The target was the bacterial UPF0225 protein IPG46_13090. Its binding site was a stretch of helices and connecting loops, in which exposed hydrophobic side chains lay among several positively charged ones.

Target sequence: MSSAGTGRGVIRPATAATCPCESGVAYSRCCRAYHLGTANAPTAGALMRSRYTAYVKRLAPYLHRTWHPDTRPNRLELDASPRWRGLTIIRSELGGADDETGVVEFVARYDGGALHETSDFVRLGSDDRRWVYLRAQPK

Starting sequence of the 93-residue minibinder: GPVTLADVLELFRLYLQGDKAAAFAVLRRFSKGELRDLLELMAREADASEEDAEQYINVFDNNDDEDEDDDPEVVYNFMKRIGRDRLRRLVRQ

Predicted complex (target, then binder):
């Protein structure tokens, strides 16, 4: 997966990395548009992938903006988050272009473990109707 | 060298003219550190929200550097985020 970059600073990577969300394409052609706000994630699945990448890249403003205000923590503690190493989408229910809610079940891997979560997503706002993360379903 | 208001206004004019190729040619002359300084100066001159400025700086700092235009593209899209009406007012000053 990643090849270079231990010690960082002396070797420019020979090949471009793919987006951390595991889409298979470069970050610049995947999650970056969502992180810059030049496009909204079109499905709950795309939002979930973009939020995973934001955790990898520590993009707190994006996580804040895409978290439903009713459930958003007062403070994001990204330094306490593990170093994420990969993402697998298990299933999605609804969450498409014509849906008002969506559910995504996924496994996010890190050194020494994995997070297995089923997450709820909803549309927010009256104008742009963007997808946001609502909550993790109880186990 | 240090980025200036004149640099910012040149880029705003190129963006407003729709001359993307010329805008990128100018942006490619700057180092990564200078491009970051351009983002901060643009945000200040355009009175951009703290949220937008922080979002763009954070994405800029976390680019993967796959292409010579990755960092320039973040700066270019920040001008798009500021919006044509605001940019026109700034250039006329």
């Amino acid at each position: 997966m990643s090849s270079a970059g231990t010690g960082r600073g002396v070797i420019r990577p020979a090949t471009a990395a793919t987006c951390p969300c595991e889409s298979g394409v470069a970050y610049s052609r995947c999650c970056r548009a969502y992180h810059l706000g030049t496009a909204n994630a079109p499905t709950a699945g795309a939002l979930m992938r973009s939020r995973y990448t934001a955790y990898v890249k520590r993009l707190a403003p994006y996580l804040h903006r895409t978290w439903h205000p009713d459930t958003r923590p007062n403070r994001l503690e990204l330094d306490a988050s593990p170093r994420w190493r990969g993402l697998t989408i298990i299933r999605s229910e609804l969450g498409g272009a014509d849906d008002e809610t969506g559910v995504v079940e996924f496994v996010a891997r890190y050194d020494g473990g994995a997070l297995h979560e089923t997450s709820d997503f909803v549309r927010l706002g009256s104008d742009d109707r963007r997808w946001v993360y609502l909550r993790a379903q109880p186990k | 060298g240090p980025v200036t208001l004149a640099d910012v206004l040149e880029l705003f004019r190129l963006y407003l003219q729709g001359d993307k190729a010329a805008a990128f040619a100018v942006l490619r002359r700057f180092s990564k550190g200078e491009l970051r300084d351009l983002l901060e100066l643009m945000a200040r001159e355009a009175d951009a929200s703290e949220e937008d400025a922080e979002q763009y700086i954070n994405v800029f700092d976390n680019n993967d550097d796959e292409d010579e235009d990755d960092d320039p593209e973040v700066v270019y899209n920040f001008m798009k985020r500021i919006g044509r009406d605001r940019l026109r007012r700034l250039v006329r000053q």

All structures and binding outcomes described here were computed rather than measured.

In the starting complex, helix 4 of the binder laid E54 against target P61, and Q55, Y56 and V59 around target H35 and L36, while its N62 hydrogen-bonded to the backbone of target K57. From helix 5, V74 met target L36, and D70 and E73 formed salt bridges with target R32. Each design was made from the running best and compared with it, and its mutations were carried forward only if predicted binding improved.

The first design carried N58Y, and its predicted affinity for the target fell. Binder N58, on helix 4, had only grazed target L59 and P61, whereas the tyrosine packed against both. An aromatic ring on a leucine and a proline would ordinarily seem favorable, so the contacts did not explain the decline.

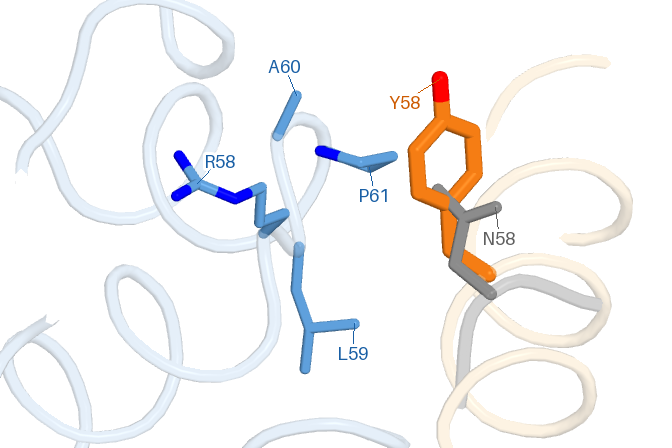
N58Y beside target R58, L59, A60 and P61, with the old side chain in gray, the new one in orange and target residues in blue. Here and below, any dashes link polar atoms that lie close in one sampled model; a bond that most other predictions lack is treated as absent in the text.

Next, E51F+V74T lowered predicted binding sharply. Binder E51 had brushed target R65, and the phenylalanine found no lasting contact. Binder V74 had rested on target L36, but threonine, which exchanges a methyl group for a hydroxyl, only skimmed target L36 and R32. The binder also shifted, losing the hydrogen bonds from its Q55 to the target L36 backbone and from its N63 to target R32. A polar group may have suited the leucine poorly, although neither mutation was tested alone.

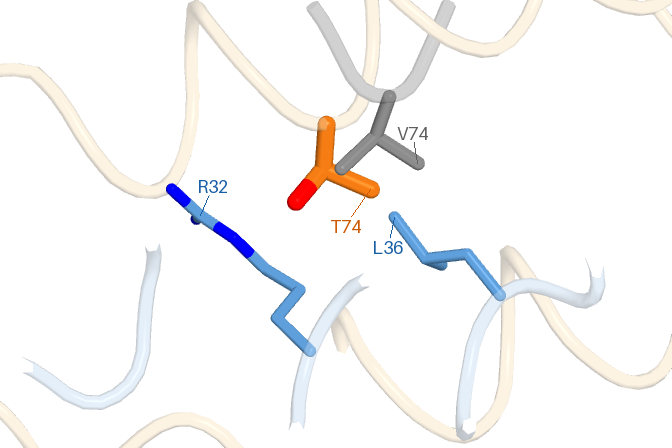
V74T with target R32 and L36.

According to the structural model, E54A+Q55V greatly decreased binding to the target. Alanine gave up the contact that binder E54 had made with target P61. Valine reached that proline instead, but could not replace the hydrogen bonds from binder Q55 to the backbone of target H35 and L36. Farther along the helix, binder N62 lost its packing on target K57 and L59 and its bond to the K57 backbone, suggesting a disturbance beyond the mutated positions.

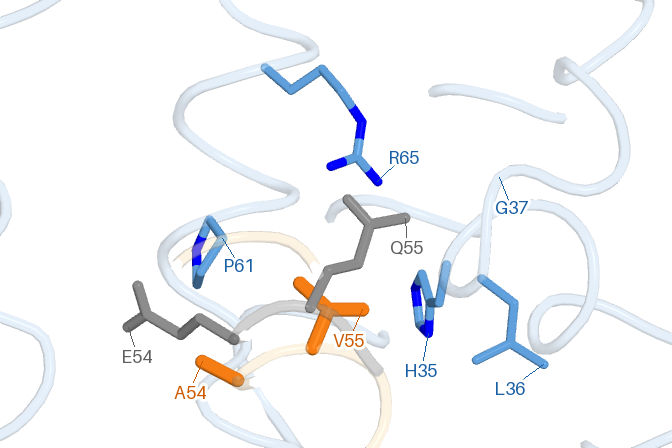
E54A+Q55V with target H35, L36, G37, P61 and R65.

Q55L+E66D rendered the binder more potent in the prediction, and this design became the running best. Leucine exchanged the glutamine's hydrogen bonds for packing against target P61 and Y62, whose rings suit an aliphatic side chain. In the binder's loop, E66 had lain against target A16, while D66 made only glancing contacts. Binder V59 moved from target H35 to L59, which binder N62 left, and binder R81 came near the similarly charged target R65. The leucine's packing was a plausible source of the gain, but its share was not isolated.

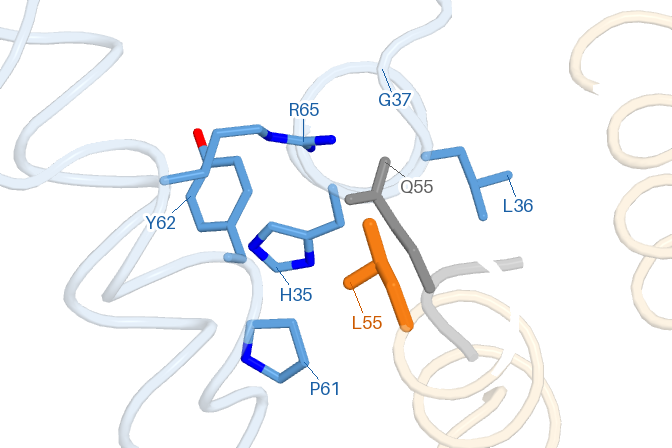
Q55L with target H35, L36, G37, P61, Y62 and R65.

When the binder also carried N62Q+K80Q, its computed affinity rose, and both mutations were kept. The longer amide at binder position 62 retained the packing on target K57 and the hydrogen bond to its backbone, though the bond from the binder's own backbone disappeared. Binder K80 had lacked a stable partner, whereas Q80 settled against target T38, and binder L55 added contact with target L59. Either the extra packing or the removal of a positive charge near a basic surface could have helped.

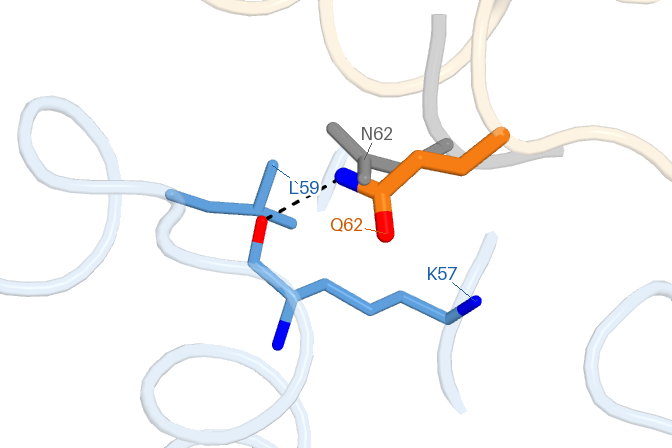
N62Q with target K57 and L59.

On this new background, Y56G+Q80S lowered modelled binding steeply. Binder Y56 had both covered target L36 and hydrogen-bonded to its backbone, while glycine scarcely reached it. Serine likewise fell short of target T38. The binder's L55 and V59 slid off target L59, and its Q62 lost the bond to the target K57 backbone. Stripping two contacting side chains probably loosened the interface, and glycine may also have destabilized helix 4.

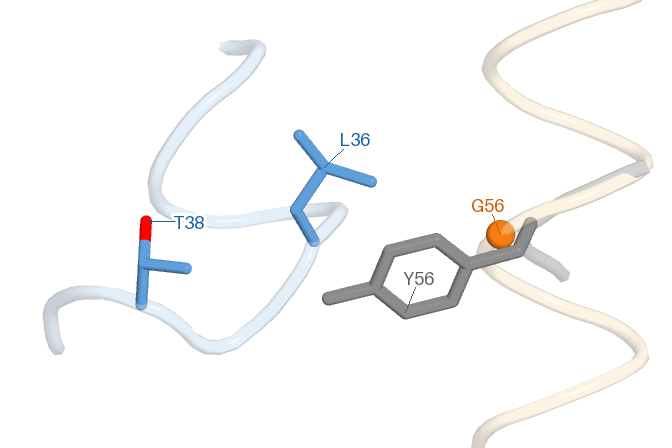
Y56G with target L36 and T38.

The model indicated that E54D greatly decreased binding. Binder E54 had lain against target P61, but with aspartate the binder could not be placed reliably, so no new contacts could be read. Because the charge was unchanged, the result suggested that the extra methylene of glutamate mattered, whether for reaching the proline or for favoring a helix.

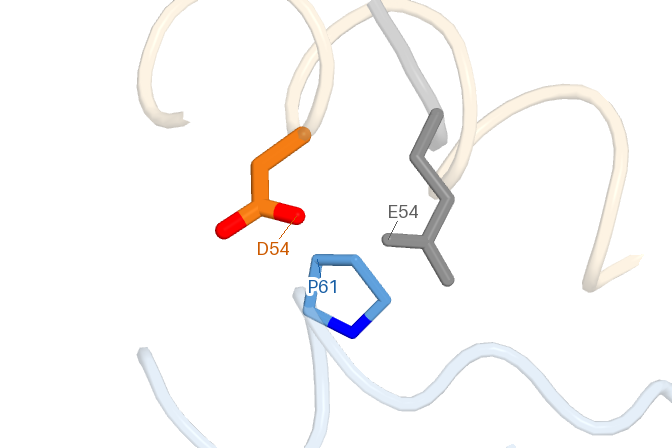
E54D, with the variant superimposed on the earlier design's pose, beside target P61.

V74P was predicted to make the binder less potent at binding the target. Proline touched target R32 and L36, just as valine did in the running best. Around it, the salt bridge to target R32 passed from binder D70 to D71, binder E68 paired with target R29, and binder D66 met target Y27. Proline lacks the backbone amide hydrogen that a helix uses, so distortion of helix 5 may have outweighed these additions.

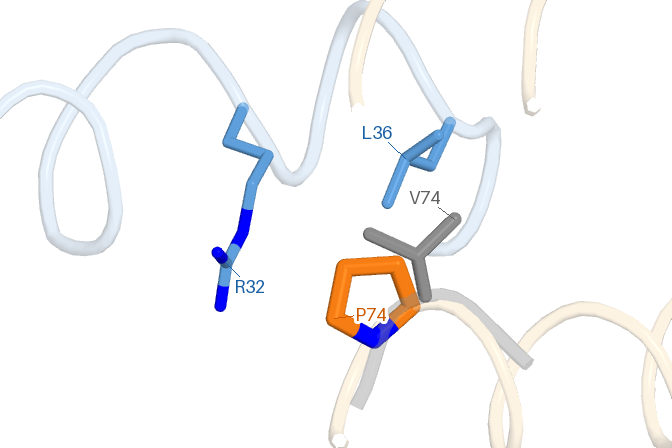
V74P with target R32 and L36.

With N58Y+V74W in the binder, its expected affinity fell sharply. Binder N58 had lightly touched target R58 and L59, and binder V74 had fitted against target R32 and L36, but the double mutant yielded no trustworthy arrangement. The tyrosine had already been unfavorable alone in the starting design. Tryptophan may have compounded this by overfilling a space suited to valine.

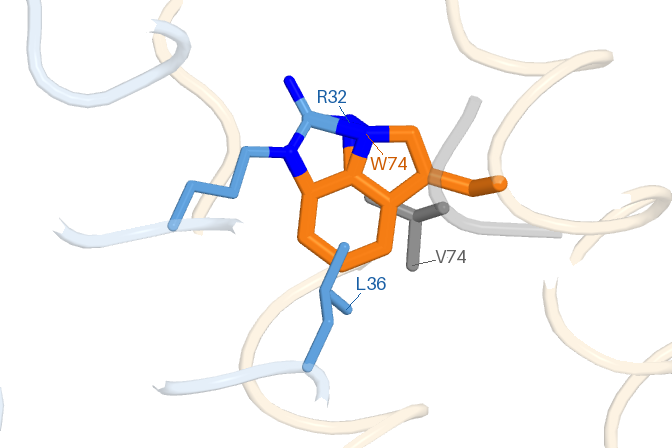
V74W with target R32 and L36.

In the following design, A43G kept predicted binding about steady and was not retained. This position on binder helix 3 had no persistent contact with the target as either alanine or glycine. Binder L55 picked up a contact with target H35, without evident benefit.

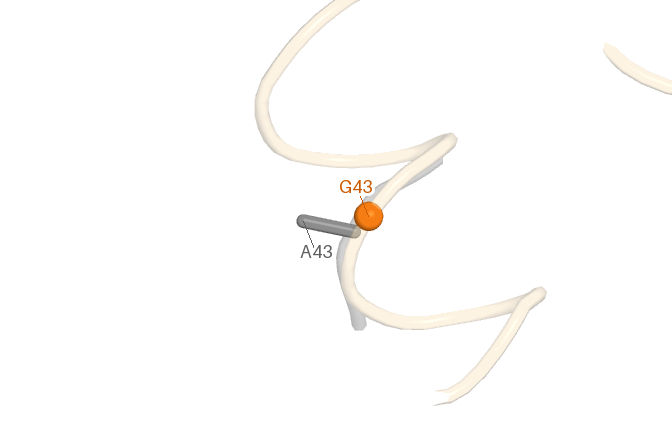
A43G, with no target residue near enough to be drawn.

According to the model, N58F+V74L decreased binding. Phenylalanine turned the asparagine's faint contact into packing on target L59, and leucine kept the valine's partners, target R32 and L36. Binder L55 also gained target Y62. The contacts therefore gave no clear reason for the loss, which could have come from either of the larger side chains.

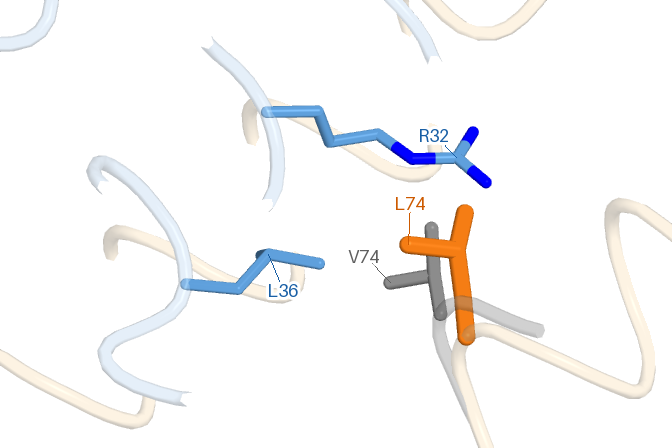
V74L with target R32 and L36.

N58M rendered the binder more potent in the computed complex and entered the running best. Where asparagine had merely brushed target R58 and L59, methionine lay across target L59 and P61. Binder L55 gained packing on target Y62, and binder R81 formed a hydrogen bond to the backbone of target G37. Tyrosine had reached the same leucine and proline in the first design yet fared worse, so covering them was apparently not enough. A slender, flexible side chain probably adapted to this patch more easily than a rigid ring.

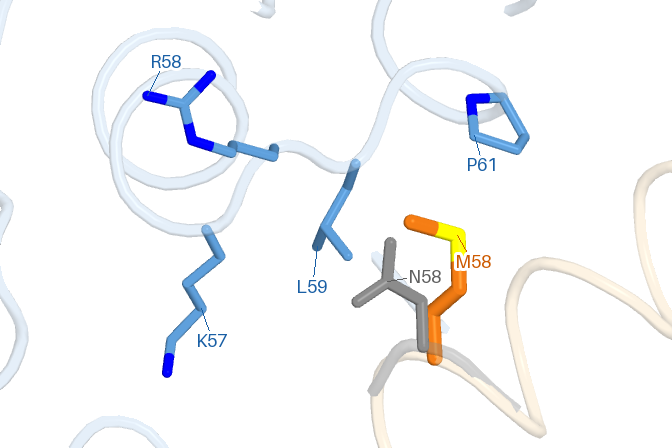
N58M with target K57, R58, L59 and P61.

Once the binder carried M58V+N63Y, its predicted affinity fell steeply. The shorter valine held on to target L59 but no longer reached P61. In the binder's loop, N63 had hydrogen-bonded to target R32, and the tyrosine found no steady partner. Each mutation thus removed an interaction, and their costs could not be separated.

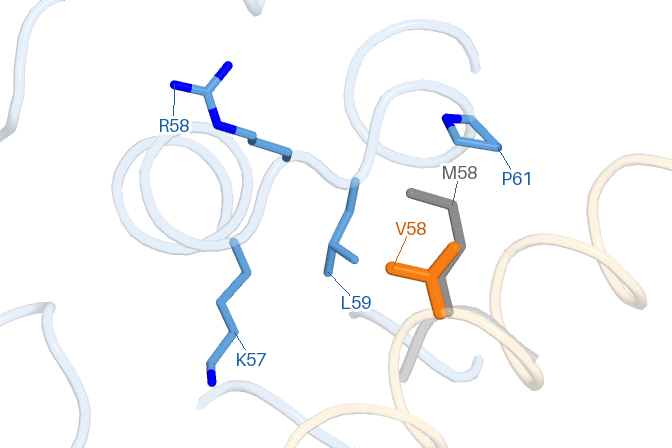
M58V with target K57, R58, L59 and P61.

Introduced alone, M58W lowered computed binding greatly. Tryptophan hydrogen-bonded to the backbone of target K57 and lay against target R58 and L59, but abandoned the methionine's contact with target P61. Binder E54 also came off that proline, binder L55 left target Y62, and binder R81 lost its bond to target G37. The bulky indole appeared to make its own contacts at the expense of those elsewhere.

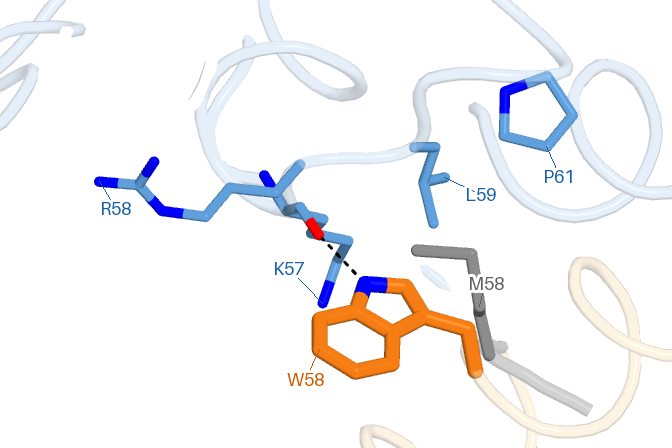
M58W with target K57, R58, L59 and P61.

In the structural model, E51D+L55W severely decreased binding. In the running best, binder E51 had packed against target R65, and binder L55 against target P61 and Y62. No dependable binding mode emerged for the mutant. Tryptophan may have been too large for the leucine's place, or aspartate too short to follow the arginine, but neither explanation could be checked against contacts.

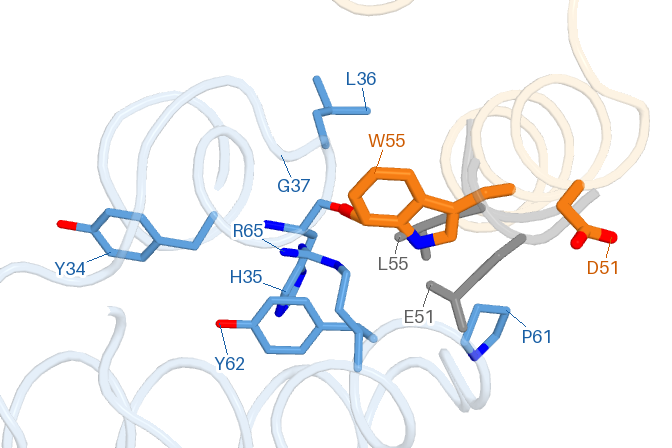
E51D+L55W with target Y34, H35, L36, G37, P61, Y62 and R65.

E73M+Q80R left the binder less potent, by prediction, at binding the target. Binder E73 had formed salt bridges with target R29 and R32, whereas the uncharged methionine hardly met R32. Arginine preserved the glutamine's contact with target T38, but the adjacent binder R81 lost its hydrogen bond to target G37. Both mutations made helix 5 more positive, which was probably unfavorable opposite an arginine-rich surface.

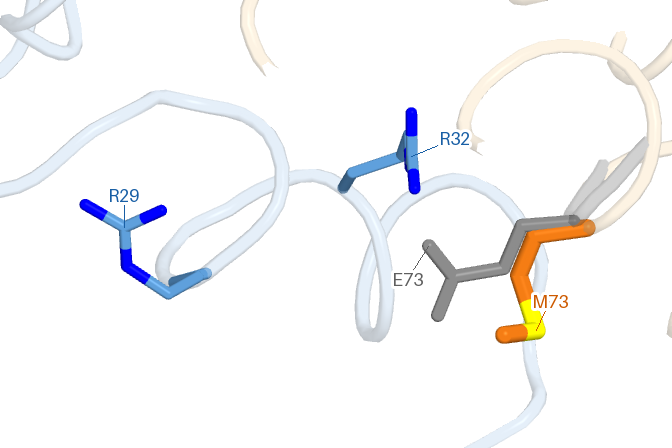
E73M with target R29 and R32.

When the binder carried G1N+D70E, its modelled affinity held roughly steady, and the running best was unchanged. Binder position 1 had no stable contact with the target before or after. Glutamate at binder position 70 maintained the salt bridge to target R32, although binder N63 lost its hydrogen bond to that arginine. Either acidic side chain therefore seemed able to serve here.

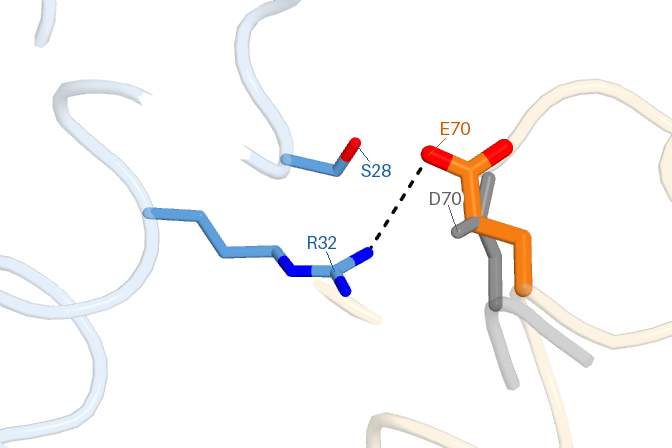
D70E with target S28 and R32.

The best design overall was the one obtained on adding N58M. It carried Q55L+N58M+N62Q+E66D+K80Q, had a confidently modelled interface, and was predicted to bind far better than the starting design.

Final sequence: GPVTLADVLELFRLYLQGDKAAAFAVLRRFSKGELRDLLELMAREADASEEDAELYIMVFDQNDDDDEDDDPEVVYNFMQRIGRDRLRRLVRQ

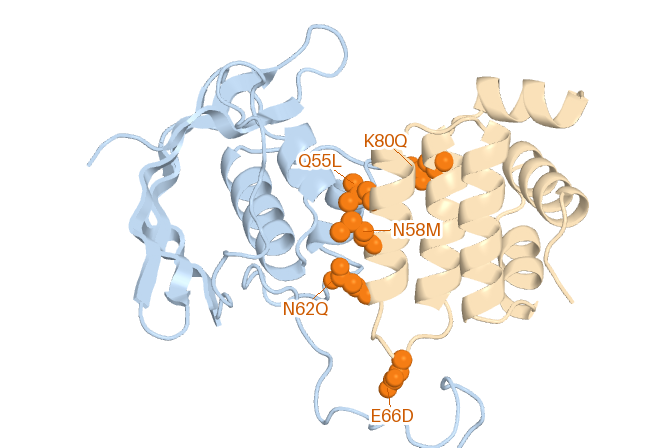
The whole final complex, with the target in pale blue, the binder in pale orange and the side chains that differ from the start as orange spheres.

Taken together, the predictions favored a binder whose helix 4 covered target L59, P61 and Y62 with medium-sized, nonaromatic hydrophobic side chains. Methionine at binder position 58 was the only gain traced to a single mutation, and leucine at 55 belonged to an improved pair. Beside them, binder position 54 favored glutamate over aspartate. Target L36 was enclosed by binder Y56, V59, V74 and N77, and every design that replaced Y56 or V74 fared worse, though most had a second mutation.

Around this core, the predictions favored acidic residues at binder positions 70 and 73, facing target R32 and, from 73, also R29. Neutral amides suited binder positions 62, 63 and 80, which met the target's K57 backbone, R32 and T38, respectively. The changes to avoid were aromatic rings at binder position 58, a shortened acid at 54 and proline at 74. On the less direct evidence of paired mutations, the predictions also disfavored tryptophan at binder position 55 or 74, glycine at 56, and the loss of negative charge opposite the target's arginines.